# Designing a helical minibinder against an antibiotic biosynthesis monooxygenase

Target, an antibiotic biosynthesis monooxygenase from a Hydrogenedentes bacterium (possibly one domain of it): MISVIAKIPLQEGKADEFTEAFKEVAKGVATEEGNFLYSLNFSKKEPDLAVIMERYQDKEALGVHSESDHYKAFGPRIKDLVAGPPEVVIMKEIIVA

Starting binder, 63 residues: MTEEEVQELFRRLLDKLDNDEFWDEYSELANFAAEFHFMWQMGIPSEEEVKRFRRMYREFINQ

Predicted complex (target, then binder):
């Protein structure tokens, strides 16, 4: 299986607006048979850094996600909320408990 | 540059991650392709990022 972490720096005070946009893309992601996790996370130390944690069955499932209408709509919805380029790390899951 | 071209590079690099031999070589490139796709949809890629994308596209798609 594949894990993905996406870190998206937000403009100060935009976390609530980002969360509303995330709820919409997450509804679409819930229809993806090959997605096993799609969560939005913030820490107290970095309240303006959105962290999305994702799990996919395989590379095909991740490809389907990246080509979905709900994913394509997400970028335009958040473009005025972000403060800089996203960081994305794609990882092979070695052990899952 | 089209949505299809951006998606195509990402898929091509994902296909390279089929086995551990290629993971070390291609994982950072796949990370960039995913980052670039997201930046492209937001309309924020820098000139340097566009140049890097075009070099990678020539290397992995156009030969």
């Amino acid at each position: 299986m594949i894990s993905v972490i996406a870190k998206i720096p937000l403009q100060e005070g935009k976390a609530d607006e980002f969360t509303e946009a995330f709820k919409e893309v997450a509804k679409g992601v819930a229809t993806e048979e090959g997605n096993f996790l799609y969560s939005l996370n913030f820490s107290k130390k970095e309240p303006d850094l959105a962290v999305i944690m994702e799990r996919y069955q395989d590379k095909e499932a991740l490809g389907v996600h990246s080509e979905s209408d709900h994913y394509k709509a997400f970028g335009p919805r958040i473009k005025d909320l972000v403060a800089g380029p996203p960081e994305v790390v794609i990882m092979k899951e070695i052990i899952v408990a | 540059m089209t949505e299809e071209e951006v998606q195509e590079l990402f898929r091509r690099l994902l296909d390279k991650l089929d086995n551990d031999e290629f993971w070390d070589e291609y994982s950072e490139l796949a990370n960039f392709a995913a980052e670039f796709h997201f930046m492209w949809q937001m309309g924020i890629p820098s000139e340097e990022e566009v140049k890097r994308f075009r070099r990678m596209y020539r290397e992995f798609i156009n030969q």

The site spans a helical stretch of the target, K59 to K79, and a strand, E87 to K92. Binder helix 1 lies against target K59, L62, S66 and E67. Binder helix 2 follows the strand and reaches a hydrophobic patch around target I8, F74, I78 and P86.

Every structure here is computed, and every statement about binding is inferred from those models rather than measured. Each step makes substitutions in the parent sequence, the best binder so far, and is compared with it. Residues belong to the binder unless marked as the target's.

## Step 1: W23F and F38L

What happens when these helix 2 aromatics shrink?

Prediction: binding is essentially unchanged. W23 lies against target I90, M91 and K92, whereas F23 keeps only K92. F38 reaches target I8, F74, I78 and P86, whereas L38 keeps only P86. The contacts do not explain why these losses are tolerated. The parent sequence stays.

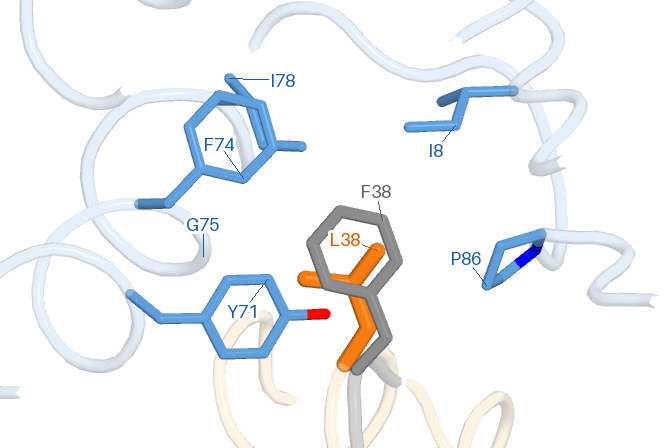
F38L, with the old side chain in gray, the new one in orange, and target residues including I8, F74, I78 and P86 in blue. These views use one predicted model apiece and draw its polar contacts as dashes; the discussion ignores those that don't recur across predictions.

## Step 2: Q7E, W40V and Q41L

How does a new acid in helix 1 combine with aliphatic residues in helix 2?

Prediction: affinity is expected to stay about level. E7 forms a salt bridge with target K72 but sits near the like-charged target E67, so attraction and repulsion may offset each other. L41 covers target Y71 and K72 as glutamine does, and neither residue at 40 makes lasting contact. Nothing is carried forward.

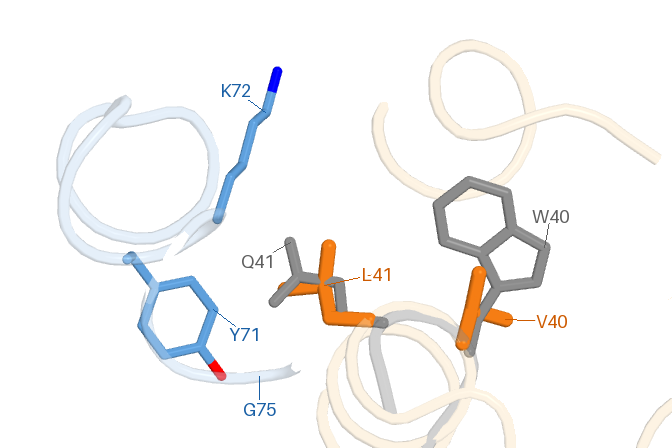
Q41L and W40V, with target Y71, K72 and G75.

## Step 3: W23F and Q41L

What does this pairing in helix 2 do?

Prediction: binding is again about the same. F23 gives up target I90 but holds M91 and K92, L41 preserves the glutamine's contacts, and F38 adds target Y71. Both positions appear to accept these nonpolar replacements, though neither is adopted here.

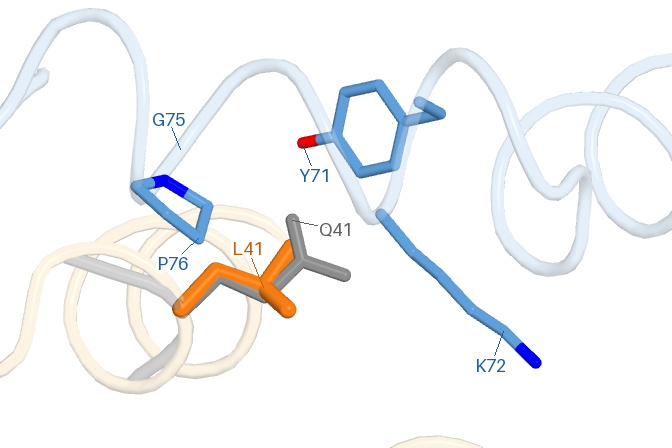
Q41L beside target Y71, K72, G75 and P76.

## Step 4: Q7N, D18Y and N31Y

What follows from a shorter amide in helix 1 and tyrosines in the following loop and helix 2?

Prediction: the variant is predicted to bind much more weakly. N7 still touches target E67, but uncharged Y18 cannot keep the salt bridge to target K59. Y31 retains the hydrogen bond to the target I90 backbone while shifting from V88 toward I90. The lost charge pair or the extra bulk could be responsible. The parent sequence stays.

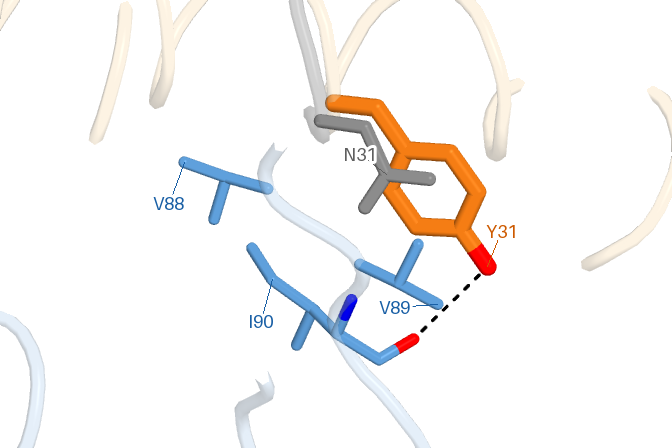
N31Y beside target V88, V89 and I90.

## Step 5: D20H and N31Q

How do these polar exchanges in helix 2 fare?

Prediction: binding is reduced. D20 forms a salt bridge with target K92, which H20 only grazes. Q31 keeps asparagine's strand contacts and hydrogen bond, while M42 loses target P86. The missing salt bridge is a plausible cause, though it is not tested alone. Both substitutions are dropped.

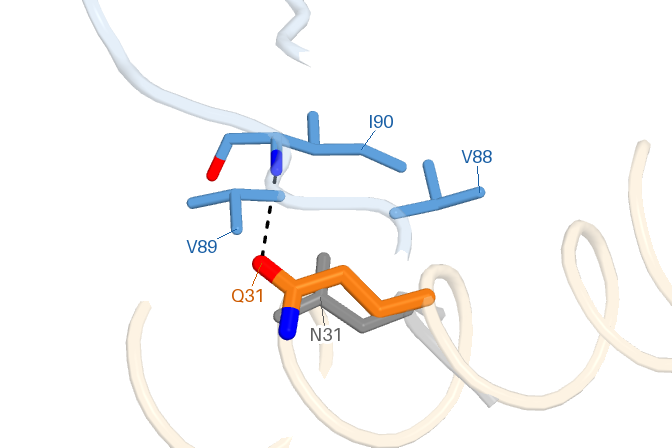
N31Q along target V88, V89 and I90.

## Step 6: Q7E, W23F and S27Q

What happens with an acid in helix 1, and a smaller ring and longer polar residue in helix 2?

Prediction: the combination is expected to enhance affinity. S27 has no lasting contact, but Q27 is long enough to hydrogen-bond to the target I90 backbone. E7 and E3 both gain salt bridges to target K72, and the L17 backbone bonds to target K92. F23 keeps only K92 of tryptophan's partners.

Q7E and W23F each appear earlier in neutral variants, which suggests a role for Q27 without isolating it. All three enter the parent sequence.

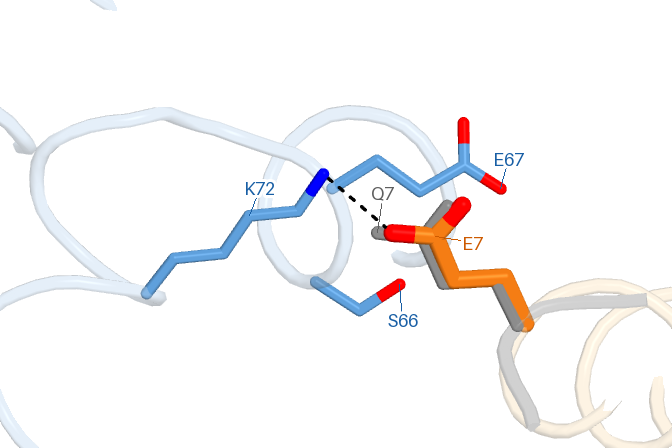
Q7E with target S66, E67 and K72.

## Step 7: E3V, E47D and M56L

What does valine in helix 1 do alongside conservative changes in helix 3?

Prediction: binding is greatly reduced. E3 rests against target K72 and pairs with its charge, while V3 does neither. Positions 47 and 56 have no persistent target contact before or after. The lost salt bridge is the likeliest explanation, although effects on the binder's fold remain possible. The parent sequence stays.

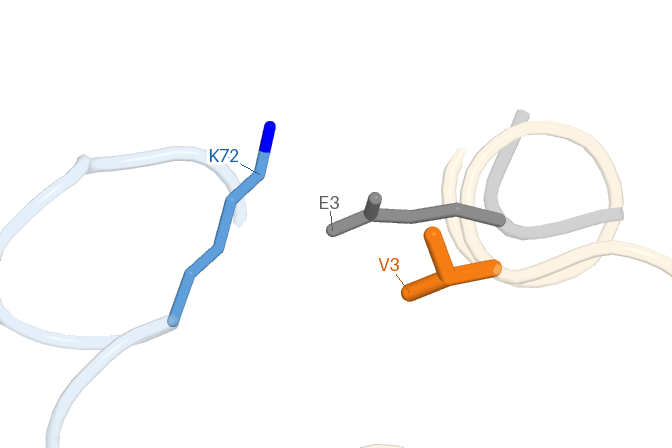
E3V and target K72.

## Step 8: L14F, D20G and I44T

How does the binder respond to a ring in helix 1, glycine in helix 2 and threonine in the next loop?

Prediction: affinity is expected to fall sharply. F14 touches target L62 and I90 as leucine does, but neighbouring F10 loses L62, perhaps displaced by the larger side chain. G20 gives up the salt bridge to target K92, and T44 loses a faint contact with target V82 and G84. As in step 5, removing D20 accompanies a predicted loss. None is kept.

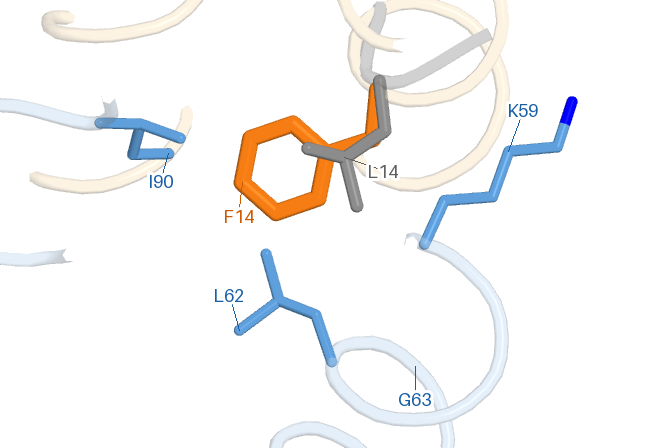
L14F among target K59, L62, G63 and I90.

## Step 9: D15K, N31Q and F38P

What comes of a charge reversal in helix 1 with glutamine and proline in helix 2?

Prediction: binding is far weaker, and the model cannot place the binder with confidence. In the parent sequence, D15 brushes target K59, N31 bonds to the strand and F38 occupies the hydrophobic patch. Proline removes that ring and tends to break helices, making it a likely culprit, though the companion changes may contribute. The variant is set aside.

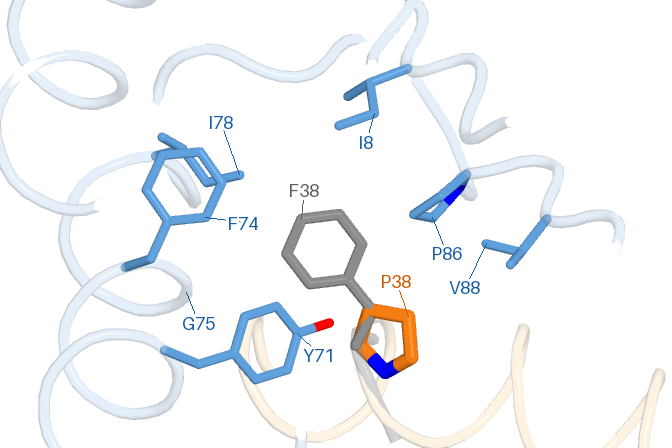
F38P with target I8, Y71, F74, I78 and P86.

## Step 10: E7Q, Q27N and E35K

What if helix 1 regains its glutamine while helix 2 takes a shorter amide and a lysine?

Prediction: the variant is predicted to bind more weakly. Both Q7 and E3 lack their earlier salt bridges to target K72. N27 still bonds to the target I90 backbone. K35 touches target P86 and V88, but loses E35's contact with target E87 and its hydrogen bond to the V88 backbone. Either set of polar losses could matter, and the parent sequence stays.

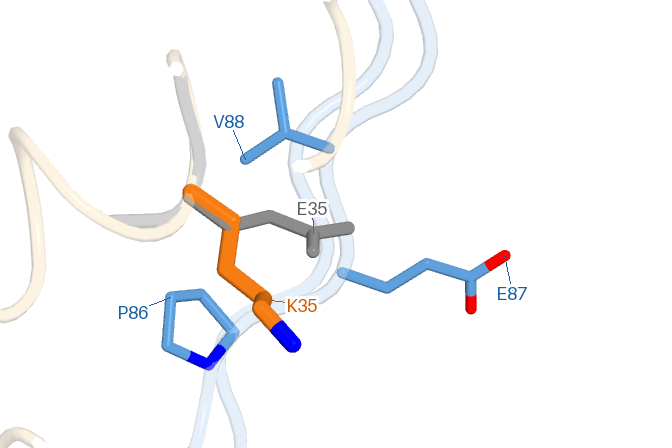
E35K beside target P86, E87 and V88.

## Step 11: R11H and F38E

How do histidine in helix 1 and glutamate in helix 2 affect the design?

Prediction: binding is reduced. R11 forms salt bridges with target E60 and E67, whereas the shorter, mostly neutral H11 offers a hydrogen bond to E67. E38 keeps only target P86 from phenylalanine's patch, a nonpolar surface poorly suited to a charge. Both changes plausibly contribute, and neither is kept.

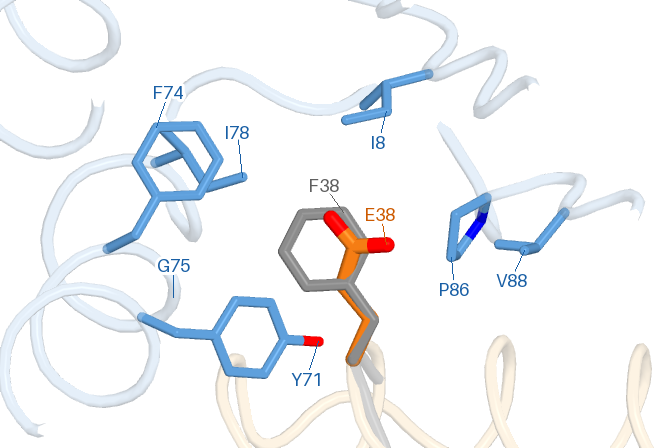
F38E with target I8, Y71, F74, I78 and P86.

## Step 12: F10M and H37Q

What happens when flexible side chains replace rings in helices 1 and 2?

Prediction: a large drop in affinity is expected. F10 sits against target L62, S66 and I90, spanning helix and strand, while M10 only skims L62 and I90. Q37 trades histidine's packing on target S66 for a hydrogen bond to its backbone. R11 also loses its bridge to target E60. The broad ring at 10 may help seat helix 1. The parent sequence stays.

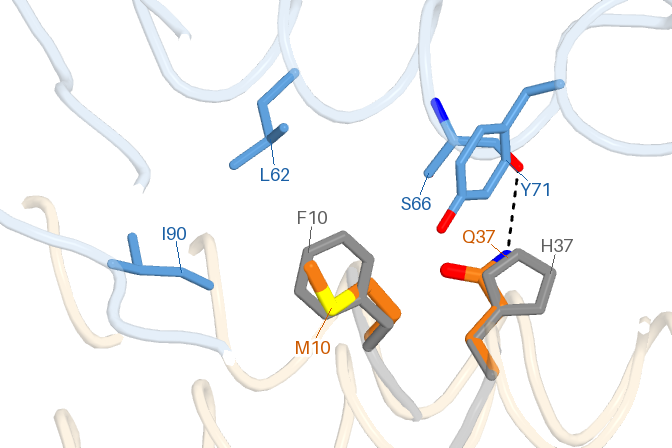
F10M and H37Q with target L62, S66, Y71 and I90.

## Step 13: F38Y and M42I

What do an added hydroxyl and a branched side chain do in helix 2?

Prediction: binding is weakened. Y38 holds target I8 and P86 but loses Y71, F74 and I78. I42 holds target G75 and K79 but loses I78, V82 and P86. The hydroxyl may suit this nonpolar patch poorly, and isoleucine lacks methionine's reach. Both are dropped.

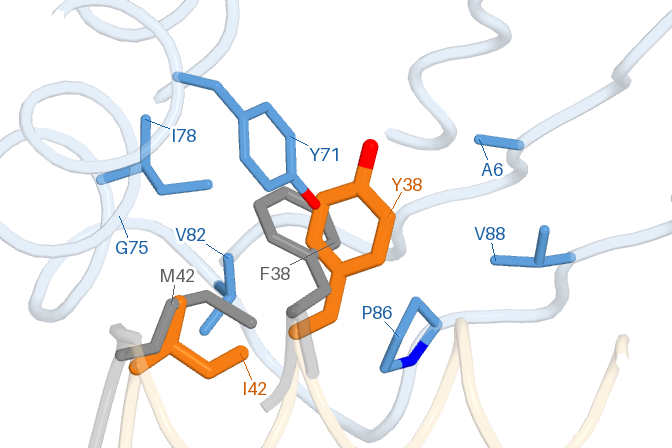
F38Y and M42I with target Y71, G75, I78, V82 and P86.

## Step 14: L14Q and N31W

How does a polar residue in helix 1 combine with tryptophan in helix 2?

Prediction: binding is greatly reduced, with no reliable bound arrangement to inspect. L14 normally meets target L62 and I90, nonpolar partners ill matched to glutamine. Tryptophan may be too bulky where N31 lies against the target strand. The effects cannot be separated, and the parent sequence stays.

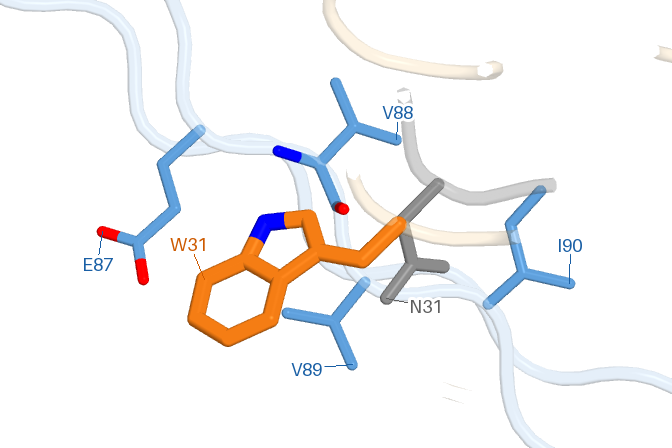
N31W with target E87, V88, V89 and I90.

## Step 15: F23E and F38L

What if these helix 2 rings become an acid and a leucine?

Prediction: the pair is expected to reduce affinity. F23 rests on target K92, but E23 makes no lasting contact despite its complementary charge. L38 again keeps only target P86, and D18 loses its bridge to target K59. Since F38L is tolerated in step 1, suspicion falls on F23E, though the background differs. Neither is adopted.

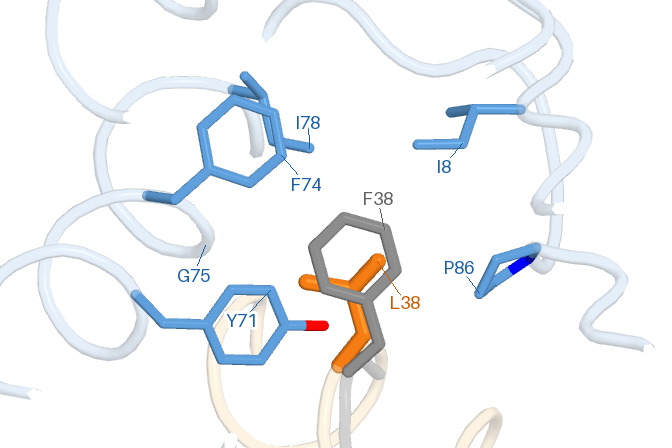
F38L with target I8, Y71, F74, I78 and P86.

## Step 16: A30K, A34V and E49D

What follows from enlarging these helix 2 alanines and shortening an acid in helix 3?

Prediction: the variant is predicted to bind far more weakly. K30, like alanine, hardly reaches target I90, and D49 loses a slight contact with target P85. V34 adds target I90 to alanine's V88 contact, yet E3, E7 and F10 all lose packing. Extra bulk at 34 may lever the binder out of position. The parent sequence stays.

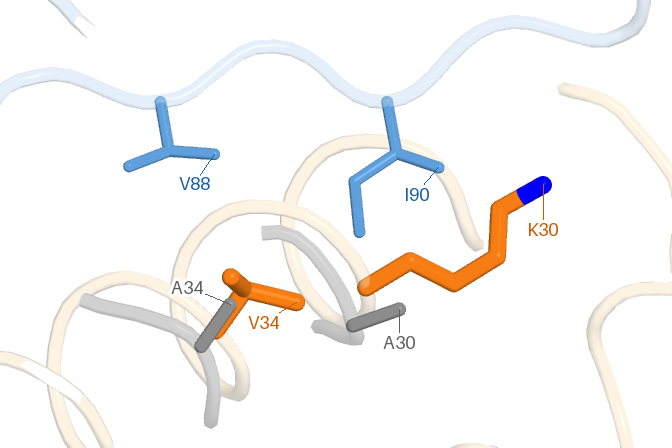
A34V and A30K beside target V88 and I90.

## Step 17: D15A, L17D and E49W

How does moving an acid from helix 1 into the following loop fare alongside tryptophan in helix 3?

Prediction: binding is reduced. A15 loses a faint contact with target K59, D17 lacks leucine's backbone bond to target K92, and W49 settles against target P85. K16, N19 and F22 now meet target K59, but the salt bridges from D18 to K59 and from R11 to target E60 disappear. The new contacts apparently do not compensate, and nothing is carried forward.

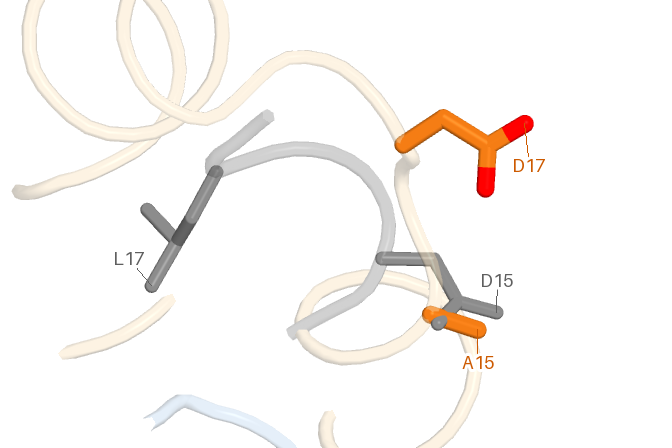
L17D and D15A, with the old binder laid onto the new pose and no target residue near enough to draw.

## Step 18: F22G and Q41L

What do glycine and leucine do at these helix 2 positions?

Prediction: binding is improved. Position 22 has no persistent target contact either way. Q41 touches target K72, and the nonpolar L41 adds the ring of target Y71. F23 gains target M91 and the D15 backbone bonds to target K59, although the L17 backbone bond and D18 salt bridge are lost. Q41L appears in neutral variants in steps 2 and 3, so the gain may depend on G22 or the changed background. Both enter the parent sequence.

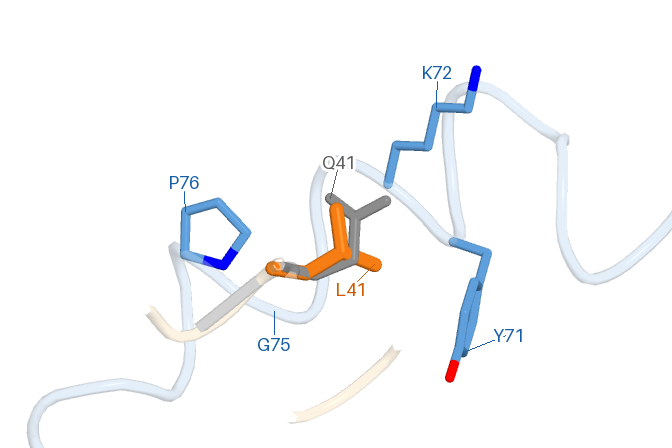
Q41L beside target Y71, K72, G75 and P76.

## The resulting design

The best design carries Q7E, F22G, W23F, S27Q and Q41L. It is predicted to bind much more tightly than the starting binder, with a confidently modelled interface.

Final binder: MTEEEVEELFRRLLDKLDNDEGFDEYQELANFAAEFHFMWLMGIPSEEEVKRFRRMYREFINQ

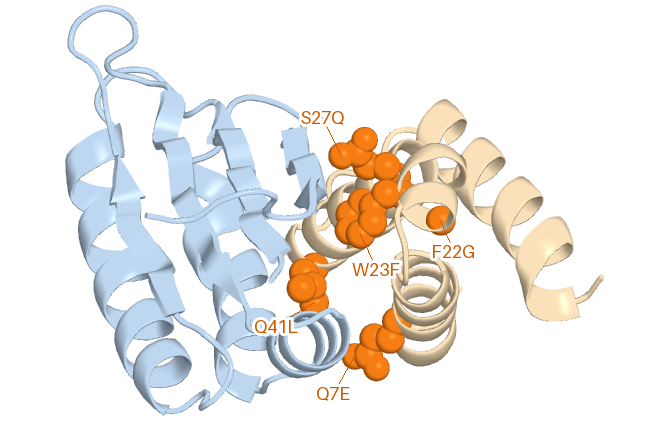
The final complex, with the target in pale blue, the binder in pale orange and side chains that differ from the start as orange spheres.

## What this target wants from a binder

Because substitutions come in groups, these preferences are inferences. The predictions favor nonpolar packing from F10 and L14 around target L62, and from F38 and M42 on the patch around target I78 and P86. Leucine is tolerated at 38 in one background. An aromatic at 23 suits target M91 and K92, and leucine at 41 suits target Y71 and K72.

Along the target strand, the models favor Q27, N31 and E35 for hydrogen bonds to the backbone of I90 and V88, with a small alanine at 34. Around the edges they favor complementary charges: E3 and E7 for target K72, R11 for target E60 and E67, and D20 for target K92.

The predictions argue against removing the charges at 3, 11 and 20, adding bulk at 14, 31 or 34, placing polar residues at 14, 23 or 38, and putting proline at 38 in helix 2.